Nanobody changes against a DUF6966 domain-containing protein

The surface this nanobody covered was mostly helical and rich in acidic side chains, with aromatic residues among them. It belonged to a DUF6966 domain-containing protein from Candidatus Berkiella cookevillensis. Every structure and binding outcome here came from computation, and none was measured.

The target sequence: MCKRRKVTQSEEMIKIIKEIMILIEYDYIGKENRYYKYFEIVLERLNKPHDLKKMVKELRGLFGGMGTFNDFLLHKDLVTLLIEENDRLEEQKENLFSLCEEILGSDFK

The starting nanobody: QVQLVESGGGLVQPGGSLRLSCAASGFIFRLRGFNWYRQVPGQGLEWVTSITRSGIIRYADSVKGRFTVSRDNPKSTVSLQMNSLKPEDTGVYYCMAFGFGRGGGLHWGQGTQVTVSS

Here is the predicted structure of the unmutated complex.
């Protein structure tokens, strides 16, 4: 019987964050966007030894209220929203949030 | 105006079942993810489950296999089926609407009490 490797929560978070960064590149500001730069730092930390629960507690600020990553939308230019790309981004925001909640809950044991 | 109203709480014996509902109004229901939280005395606010706009679901380890979340977009409701209830499930259960973008935000209901006692 072949051994099947289970995807870790850190690996799942890396995948979601990479998808979010790809979506941010569609924004007219591109990689200069402050959230892109923030997620680059998070991704680097996830690829090194880390305390995932501690990192997730820091990440909660992305979802802590109005004026955060929660309100960020992708634009093609100063006035034009990227409709399909924003729909994809909203799903990944929800996916990241729920993974963060799962990580904090799973460490409760 | 955004409203979330939880219902279906009550007193139940260990091993029993309850079905909670969250009725939502004042926003486009299908464009939001939803969460259930519970306030357990002495434990703080605990995340229970999430369901995304497309139906991706996650559960806290403490409820996996016993709780089932679902959404009914036409009826603008989210439901939480709670089976095999334990005393540790006692608390006030809150529905939270999770949305992003212009006009988006975090919206909480007022809660419904669930009491599991022998």
């Amino acid at each position: 019987m072949c051994k099947r490797r289970k995807v870790t929560q850190s690996e799942e978070m890396i995948k979601i964050i990479k998808e979010i960064m790809i979506l941010i590149e569609y924004d007219y500001i591109g990689k200069e966007n402050r959230y892109y730069k923030y997620f680059e730092i998070v991704l680097e930390r996830l690829n090194k030894p880390h305390d995932l629960k501690k990192m997730v507690k820091e990440l909660r600020g992305l979802f802590g209220g109005m004026g955060t990553f929660n309100d960020f939308l992708l634009h093609k230019d100063l006035v034009t929203l990227l409709i399909e790309e924003n729909d994809r981004l909203e799903e990944q925001k929800e996916n990241l949030f729920s993974l963060c909640e799962e990580i904090l809950g799973s460490d409760f044991k | 105006q955004v409203q979330l109203v939880e219902s279906g709480g009550g007193l139940v014996q260990p091993g029993g079942s309850l079905r909670l509902s969250c009725a939502a109004s004042g926003f486009i229901f299908r464009l939001r993810g939803f969460n259930w939280y519970r306030q357990v005395p002495g434990q703080g606010l605990e995340w229970v489950t999430s369901i995304t706009r497309s139906g991706i679901i996650r559960y806290a380890d403490s409820v996996k296999g016993r709780f089932t979340v679902s959404r009914d977009n036409p009826k603008s409701t989210v439901s939480l089926q709670m089976n095999s209830l334990k005393p540790e499930d006692t608390g006030v259960y809150y529905c939270m609407a999770f949305g992003f973008g212009r006009g988006g935000g975090l919206h909480w209901g007022q809660g419904t009490q669930v009491t599991v006692s022998s």

Residues are numbered sequentially along each chain, not by an antibody scheme. At the start, the binder's CDR2 faced target D87, E91 and E94, and reached across to E12 and E102. Its CDR3 lay against target F63, N70 and F97, while framework residues Y37 and W47 met target E101. Each mutant was built on the best design so far, the working design, and compared with it. All changes were in the binder.

1. We begin with T52N+L106M. In CDR2, T52 had hydrogen-bonded to target E91 and rested against E94, while L106 in CDR3 had no consistent partner. With these changes, the complex was predicted to form more readily, and both were kept. N52 now hydrogen-bonded to target N95, and M106 lay against F97, although a few contacts elsewhere disappeared. An amide partner for an amide, or a flexible hydrophobic chain on an aromatic ring, could each have helped.

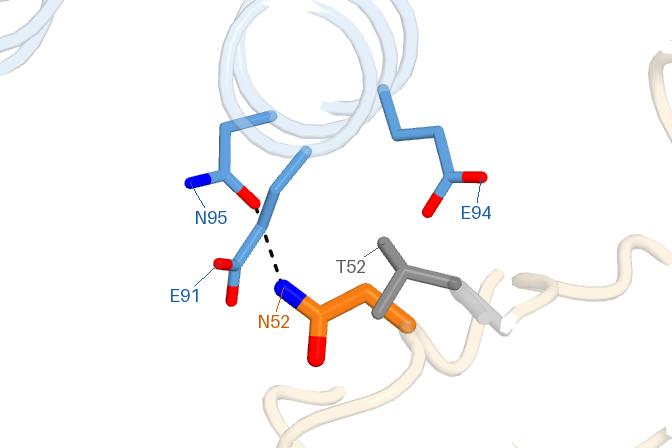
T52N near target E91, E94 and N95, with the old side chain gray, the new one orange and target residues blue. In every panel, a dashed line is a polar contact in that particular model; a bond that most other predictions lack is treated as absent in the text.

2. Next came N52S+F98Y. N52 had bonded to target N95, and F98 in CDR3 had sat against N70 and F97. Modelled binding dropped sharply. No reliable bound arrangement emerged. Serine may have been too short to reach N95, or the tyrosine hydroxyl may have fitted poorly.

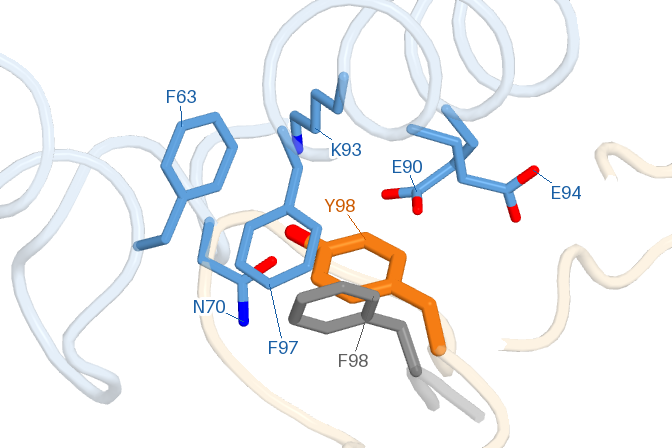
F98Y, overlaid on the earlier pose, near target F63, N70 and F97.

3. R53N replaced a CDR2 arginine that had formed a salt bridge with target D87 and leaned on E91. Owing to this change, the predicted complex weakened. N53 only grazed E91, and the bridge was gone. This acidic patch probably suited a long, positive side chain better than a short, neutral one.

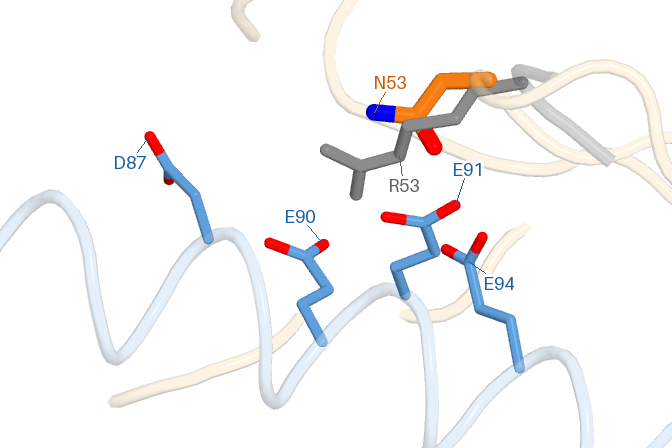
R53N near target D87, E90, E91 and E94.

4. F98E exchanged the ring that had lain on target N70 and F97 for a carboxylate. On the prediction, I'd call it a heavy loser for binding. The model could not place the binder with confidence. Glutamate presumably gave up aromatic packing while bringing negative charge to an already acidic surface.

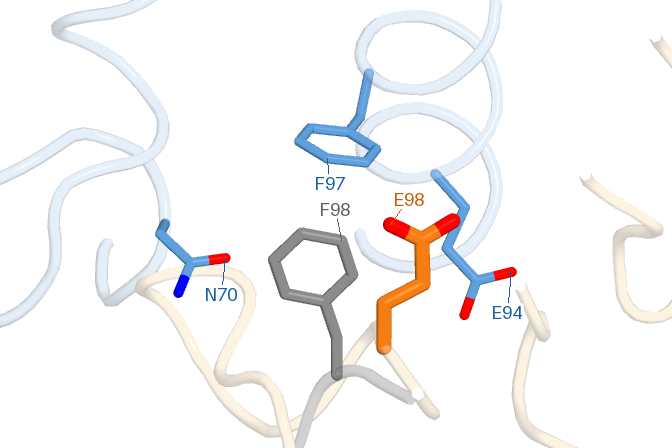
F98E, overlaid on the earlier pose, near target N70, E94 and F97.

5. S50Y+R53Y put tyrosines into CDR2, where S50 had brushed target S98 and R53 had paired with D87. The verdict was a binder likely to be far looser than the working design. It had no dependable pose. Losing the salt bridge may have hurt, as may crowding a large ring into serine's space.

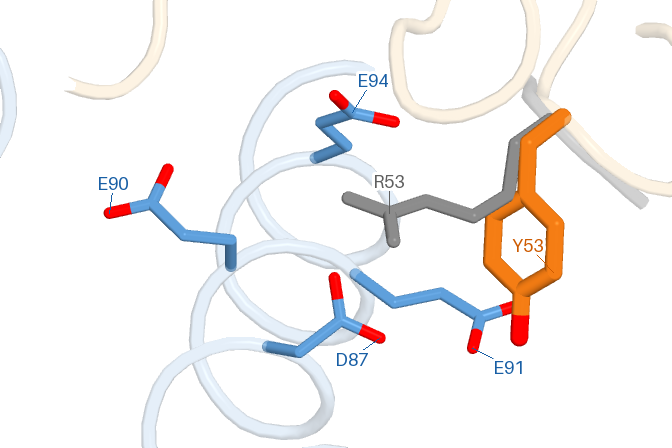
R53Y, overlaid on the earlier pose, near target D87, E91 and E94.

6. R53H+R58I changed the D87 partner along with another CDR2 arginine. R58 had bridged to target E12 and E102, hydrogen-bonded to S98 and lain along L99. According to the prediction, this mutant bound much worse than the working design. Its placement was uncertain. Histidine is mostly neutral and isoleucine uncharged, so the likely cost was lost charge pairing.

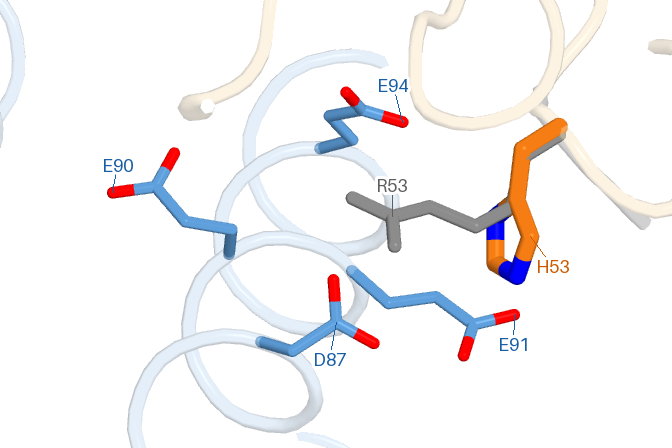
R53H, overlaid on the earlier pose, near target D87, E91 and E94.

7. G33P altered a CDR1 glycine whose backbone had hydrogen-bonded to target E94. With proline there, the complex was expected to form far less readily. No convincing pose was found. Proline lacks the backbone NH and restricts the chain's shape, either of which could have broken the link to E94.

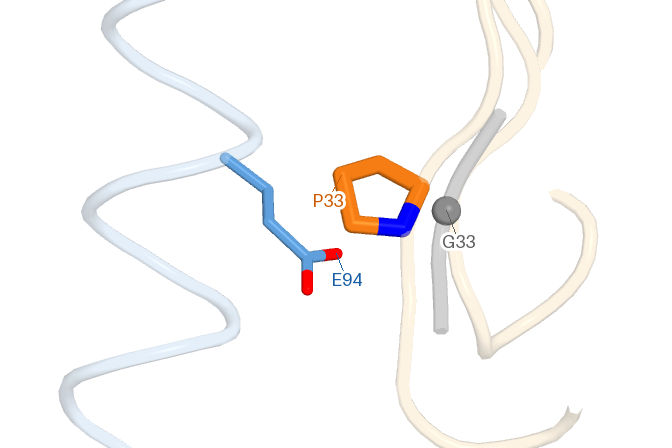
G33P near target E94.

8. S54V replaced the CDR2 serine that had hydrogen-bonded to target E91. Binding fell steeply in the model. The binder found no settled position. Valine has no hydroxyl to offer a carboxylate, and its branched shape may also have been awkward in this loop.

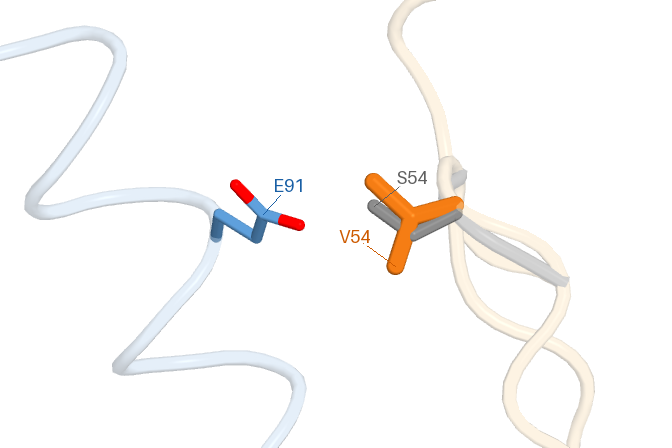
S54V, overlaid on the earlier pose, near target E91.

9. S54K+F98N changed that same E91 partner, together with the ring beside target N70 and F97. The computed complex weakened greatly. No trustworthy contacts could be read from it. Lysine might seem suited to an acidic neighbor, but its length may have been a problem, or the loss of the ring may have outweighed any benefit.

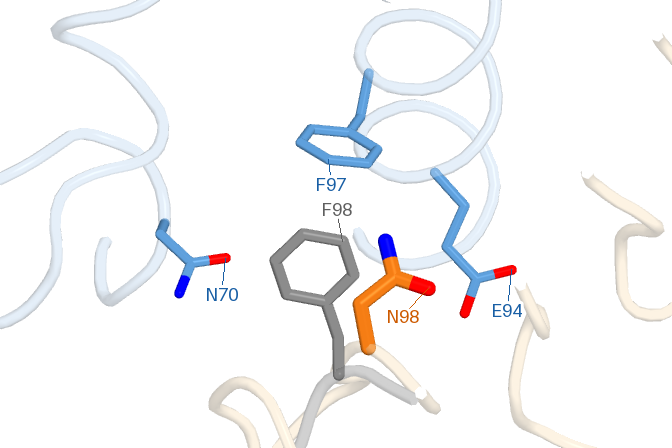
F98N, overlaid on the earlier pose, near target N70, E94 and F97.

10. In S54T+G105R, the old serine had bonded to target E91, and the CDR3 glycine had skimmed N70. Going by the model, I'd call this pair a big loser. The binding arrangement was unresolved. Threonine kept a hydroxyl, so its extra methyl or the bulk of arginine at 105 may have been responsible.

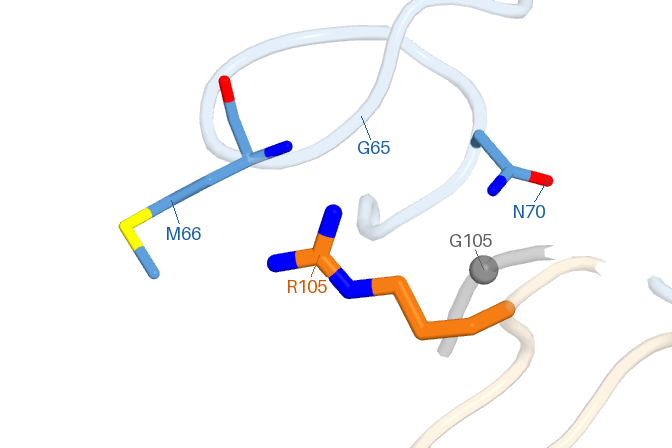
G105R, overlaid on the earlier pose, near target G65, M66 and N70.

11. R32S+R53H removed a CDR1 arginine that had lightly touched target E94, and the arginine paired with D87. This binder came out as likely much looser than the working design. Again no firm pose appeared. Giving up positive charge against an acidic face was a plausible cause, though neither change was tested alone.

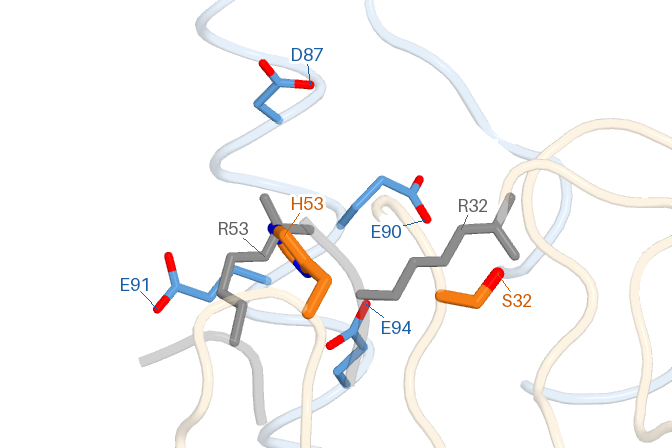
R53H and R32S near target D87, E90, E91 and E94.

12. R58Y+G99P replaced the arginine spanning target E12 and E102, and a CDR3 glycine with no regular target contact. The prediction had this mutant binding far worse than the working design. It could not be docked reliably. Tyrosine could not make those salt bridges, and proline may have distorted the loop next to binder F98.

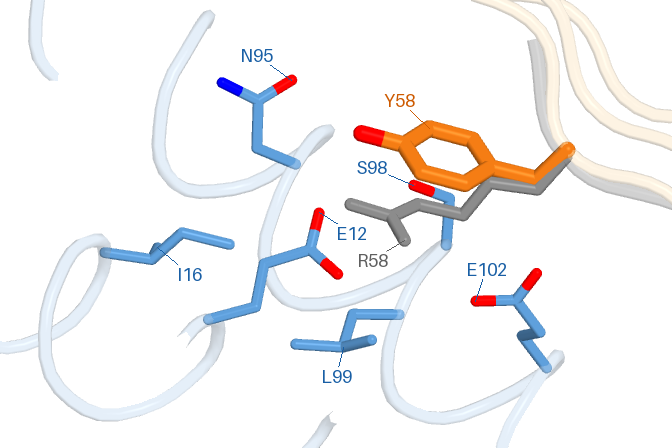
R58Y, overlaid on the earlier pose, near target E12, S98, L99 and E102.

13. R32K+N35F changed CDR1, where R32 had grazed target E94 and N35 had grazed F97. The complex was predicted to form more readily, and this became the working design. K32 still only brushed E94, but F35 settled against E94, F97 and S98. Binder F98 also gained contact with E94, while Y37 lost target F108. The new ring plausibly filled spare room along the helix, although its effect was not separated from the lysine's.

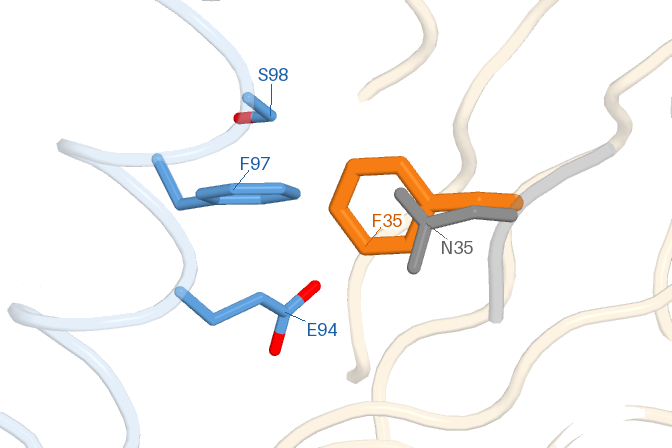
N35F near target E94, F97 and S98.

14. G33S added a side chain to the glycine whose backbone had bonded to target E94. Modelled binding rose, and the change was carried forward. S33 retained the backbone bond and engaged E94 through its side chain too. K32 now formed a salt bridge with E94, while F98 no longer rested on it. Unlike proline, serine preserved the backbone NH, and its hydroxyl probably helped secure the carboxylate.

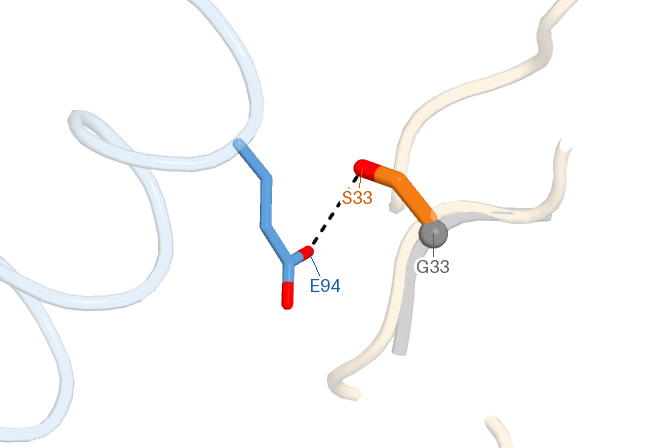
G33S near target E94.

15. L31M+N52T changed a CDR1 leucine at the fringe of target D87 and E94, and restored threonine where N52 had bonded to N95. The predicted complex weakened markedly. M31 remained peripheral, and T52 only skimmed E94. Binder R53 switched from D87 to E94, while the K32 bridge and S33 backbone bond were lost. Although R58 picked up N95, the result suggested that N52 helped keep these loops aligned; a contribution from M31 could not be excluded.

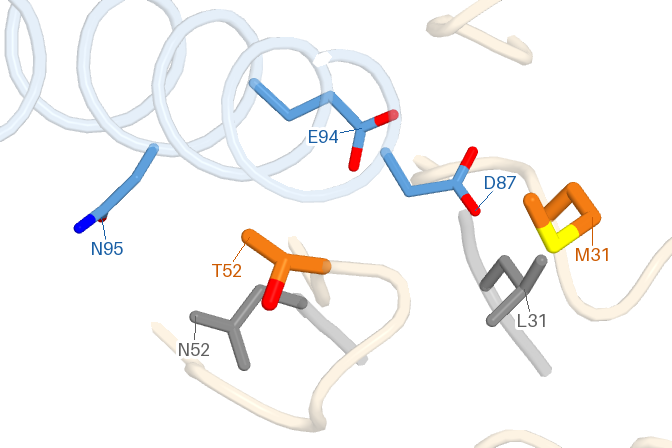
L31M and N52T near target D87, E94 and N95.

16. G101S altered a CDR3 glycine lying loosely beside target N70, D71, L73 and E90. I'd call it a major loser for predicted binding. S101 had the same faint contacts, so they did not explain the drop. Elsewhere, R53, S54 and F98 gained contacts, but the K32 bridge and S33 backbone bond to E94 disappeared. Perhaps the loop relied on glycine's flexibility.

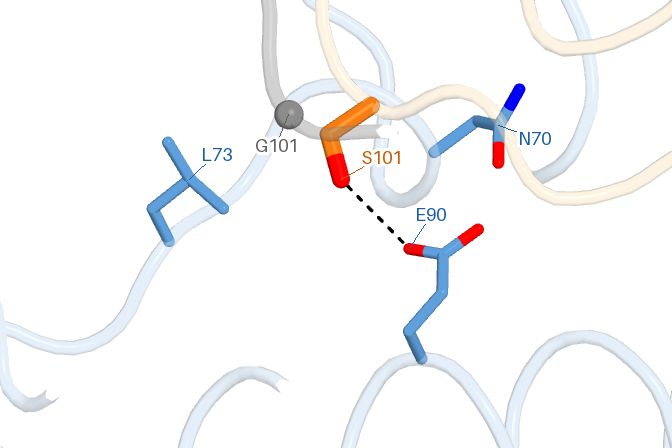
G101S near target N70, L73 and E90.

17. R102L replaced a CDR3 arginine that had formed a salt bridge with target D71. The result was a binder likely looser than the working design. L102 lay against target L73, binder F98 regained E94, and F100 lost E90. The hydrophobic contact apparently did not repay the lost charge pair.

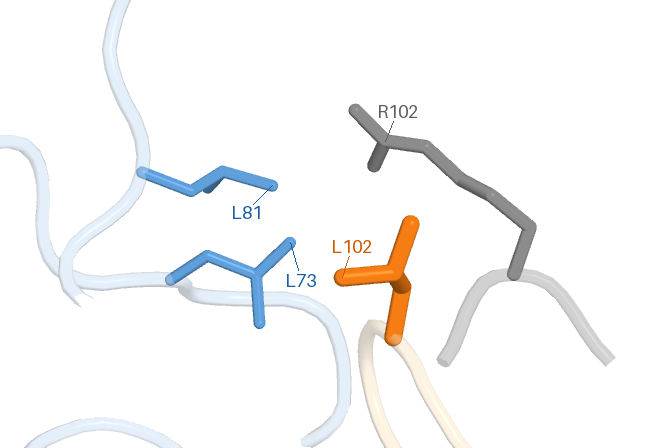
R102L, with the old binder overlaid on the new pose, near target L73 and L81.

18. M96Y changed a CDR3 methionine that had rested on target F97. According to the prediction, it bound much worse than the working design. Y96 still met F97, and binder F98 gained target F63, so the contacts left the loss unexplained. A rigid ring may have fitted less comfortably than flexible methionine.

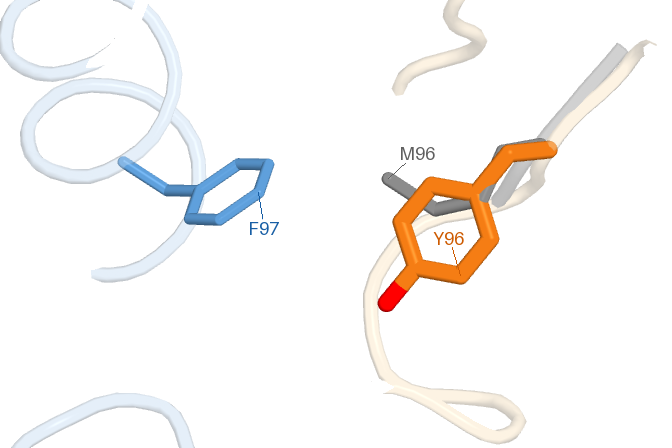
M96Y near target F97.

The best design overall was mutant 14, carrying R32K+G33S+N35F+T52N+L106M. It had a confidently modelled interface and was predicted to bind far better than the starting nanobody.

Its sequence: QVQLVESGGGLVQPGGSLRLSCAASGFIFRLKSFFWYRQVPGQGLEWVTSINRSGIIRYADSVKGRFTVSRDNPKSTVSLQMNSLKPEDTGVYYCMAFGFGRGGGMHWGQGTQVTVSS

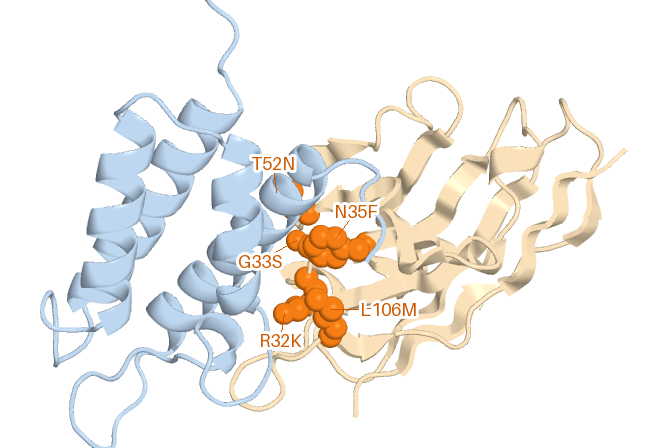
The whole final complex, with the target pale blue, the binder pale orange and side chains that differ from the start as orange spheres.

So what did this target want? The predictions favored long, positive side chains facing its acidic residues: binder R53 at target D87, R58 at E12 and E102, R102 at D71, and K32 at E94. They favored hydrophobic packing around target F97, supplied by binder F35, M96, F98 and M106. Compact polar residues completed the fit, with binder S33 at target E94, N52 at N95 and S50 at S98. The framework added Y37 and W47 at target E101, though these were never varied.

The predictions argued against proline at binder position 33, acid at 98, tyrosine at 96, valine at 54 and even serine in place of G101. Every mutant that replaced F98 or S54, or removed the charge at 53, 58 or 102, fared worse, though many carried a second change. The favored binder kept a hydrophobic center on F97, with positive charges and hydrogen bonds around it.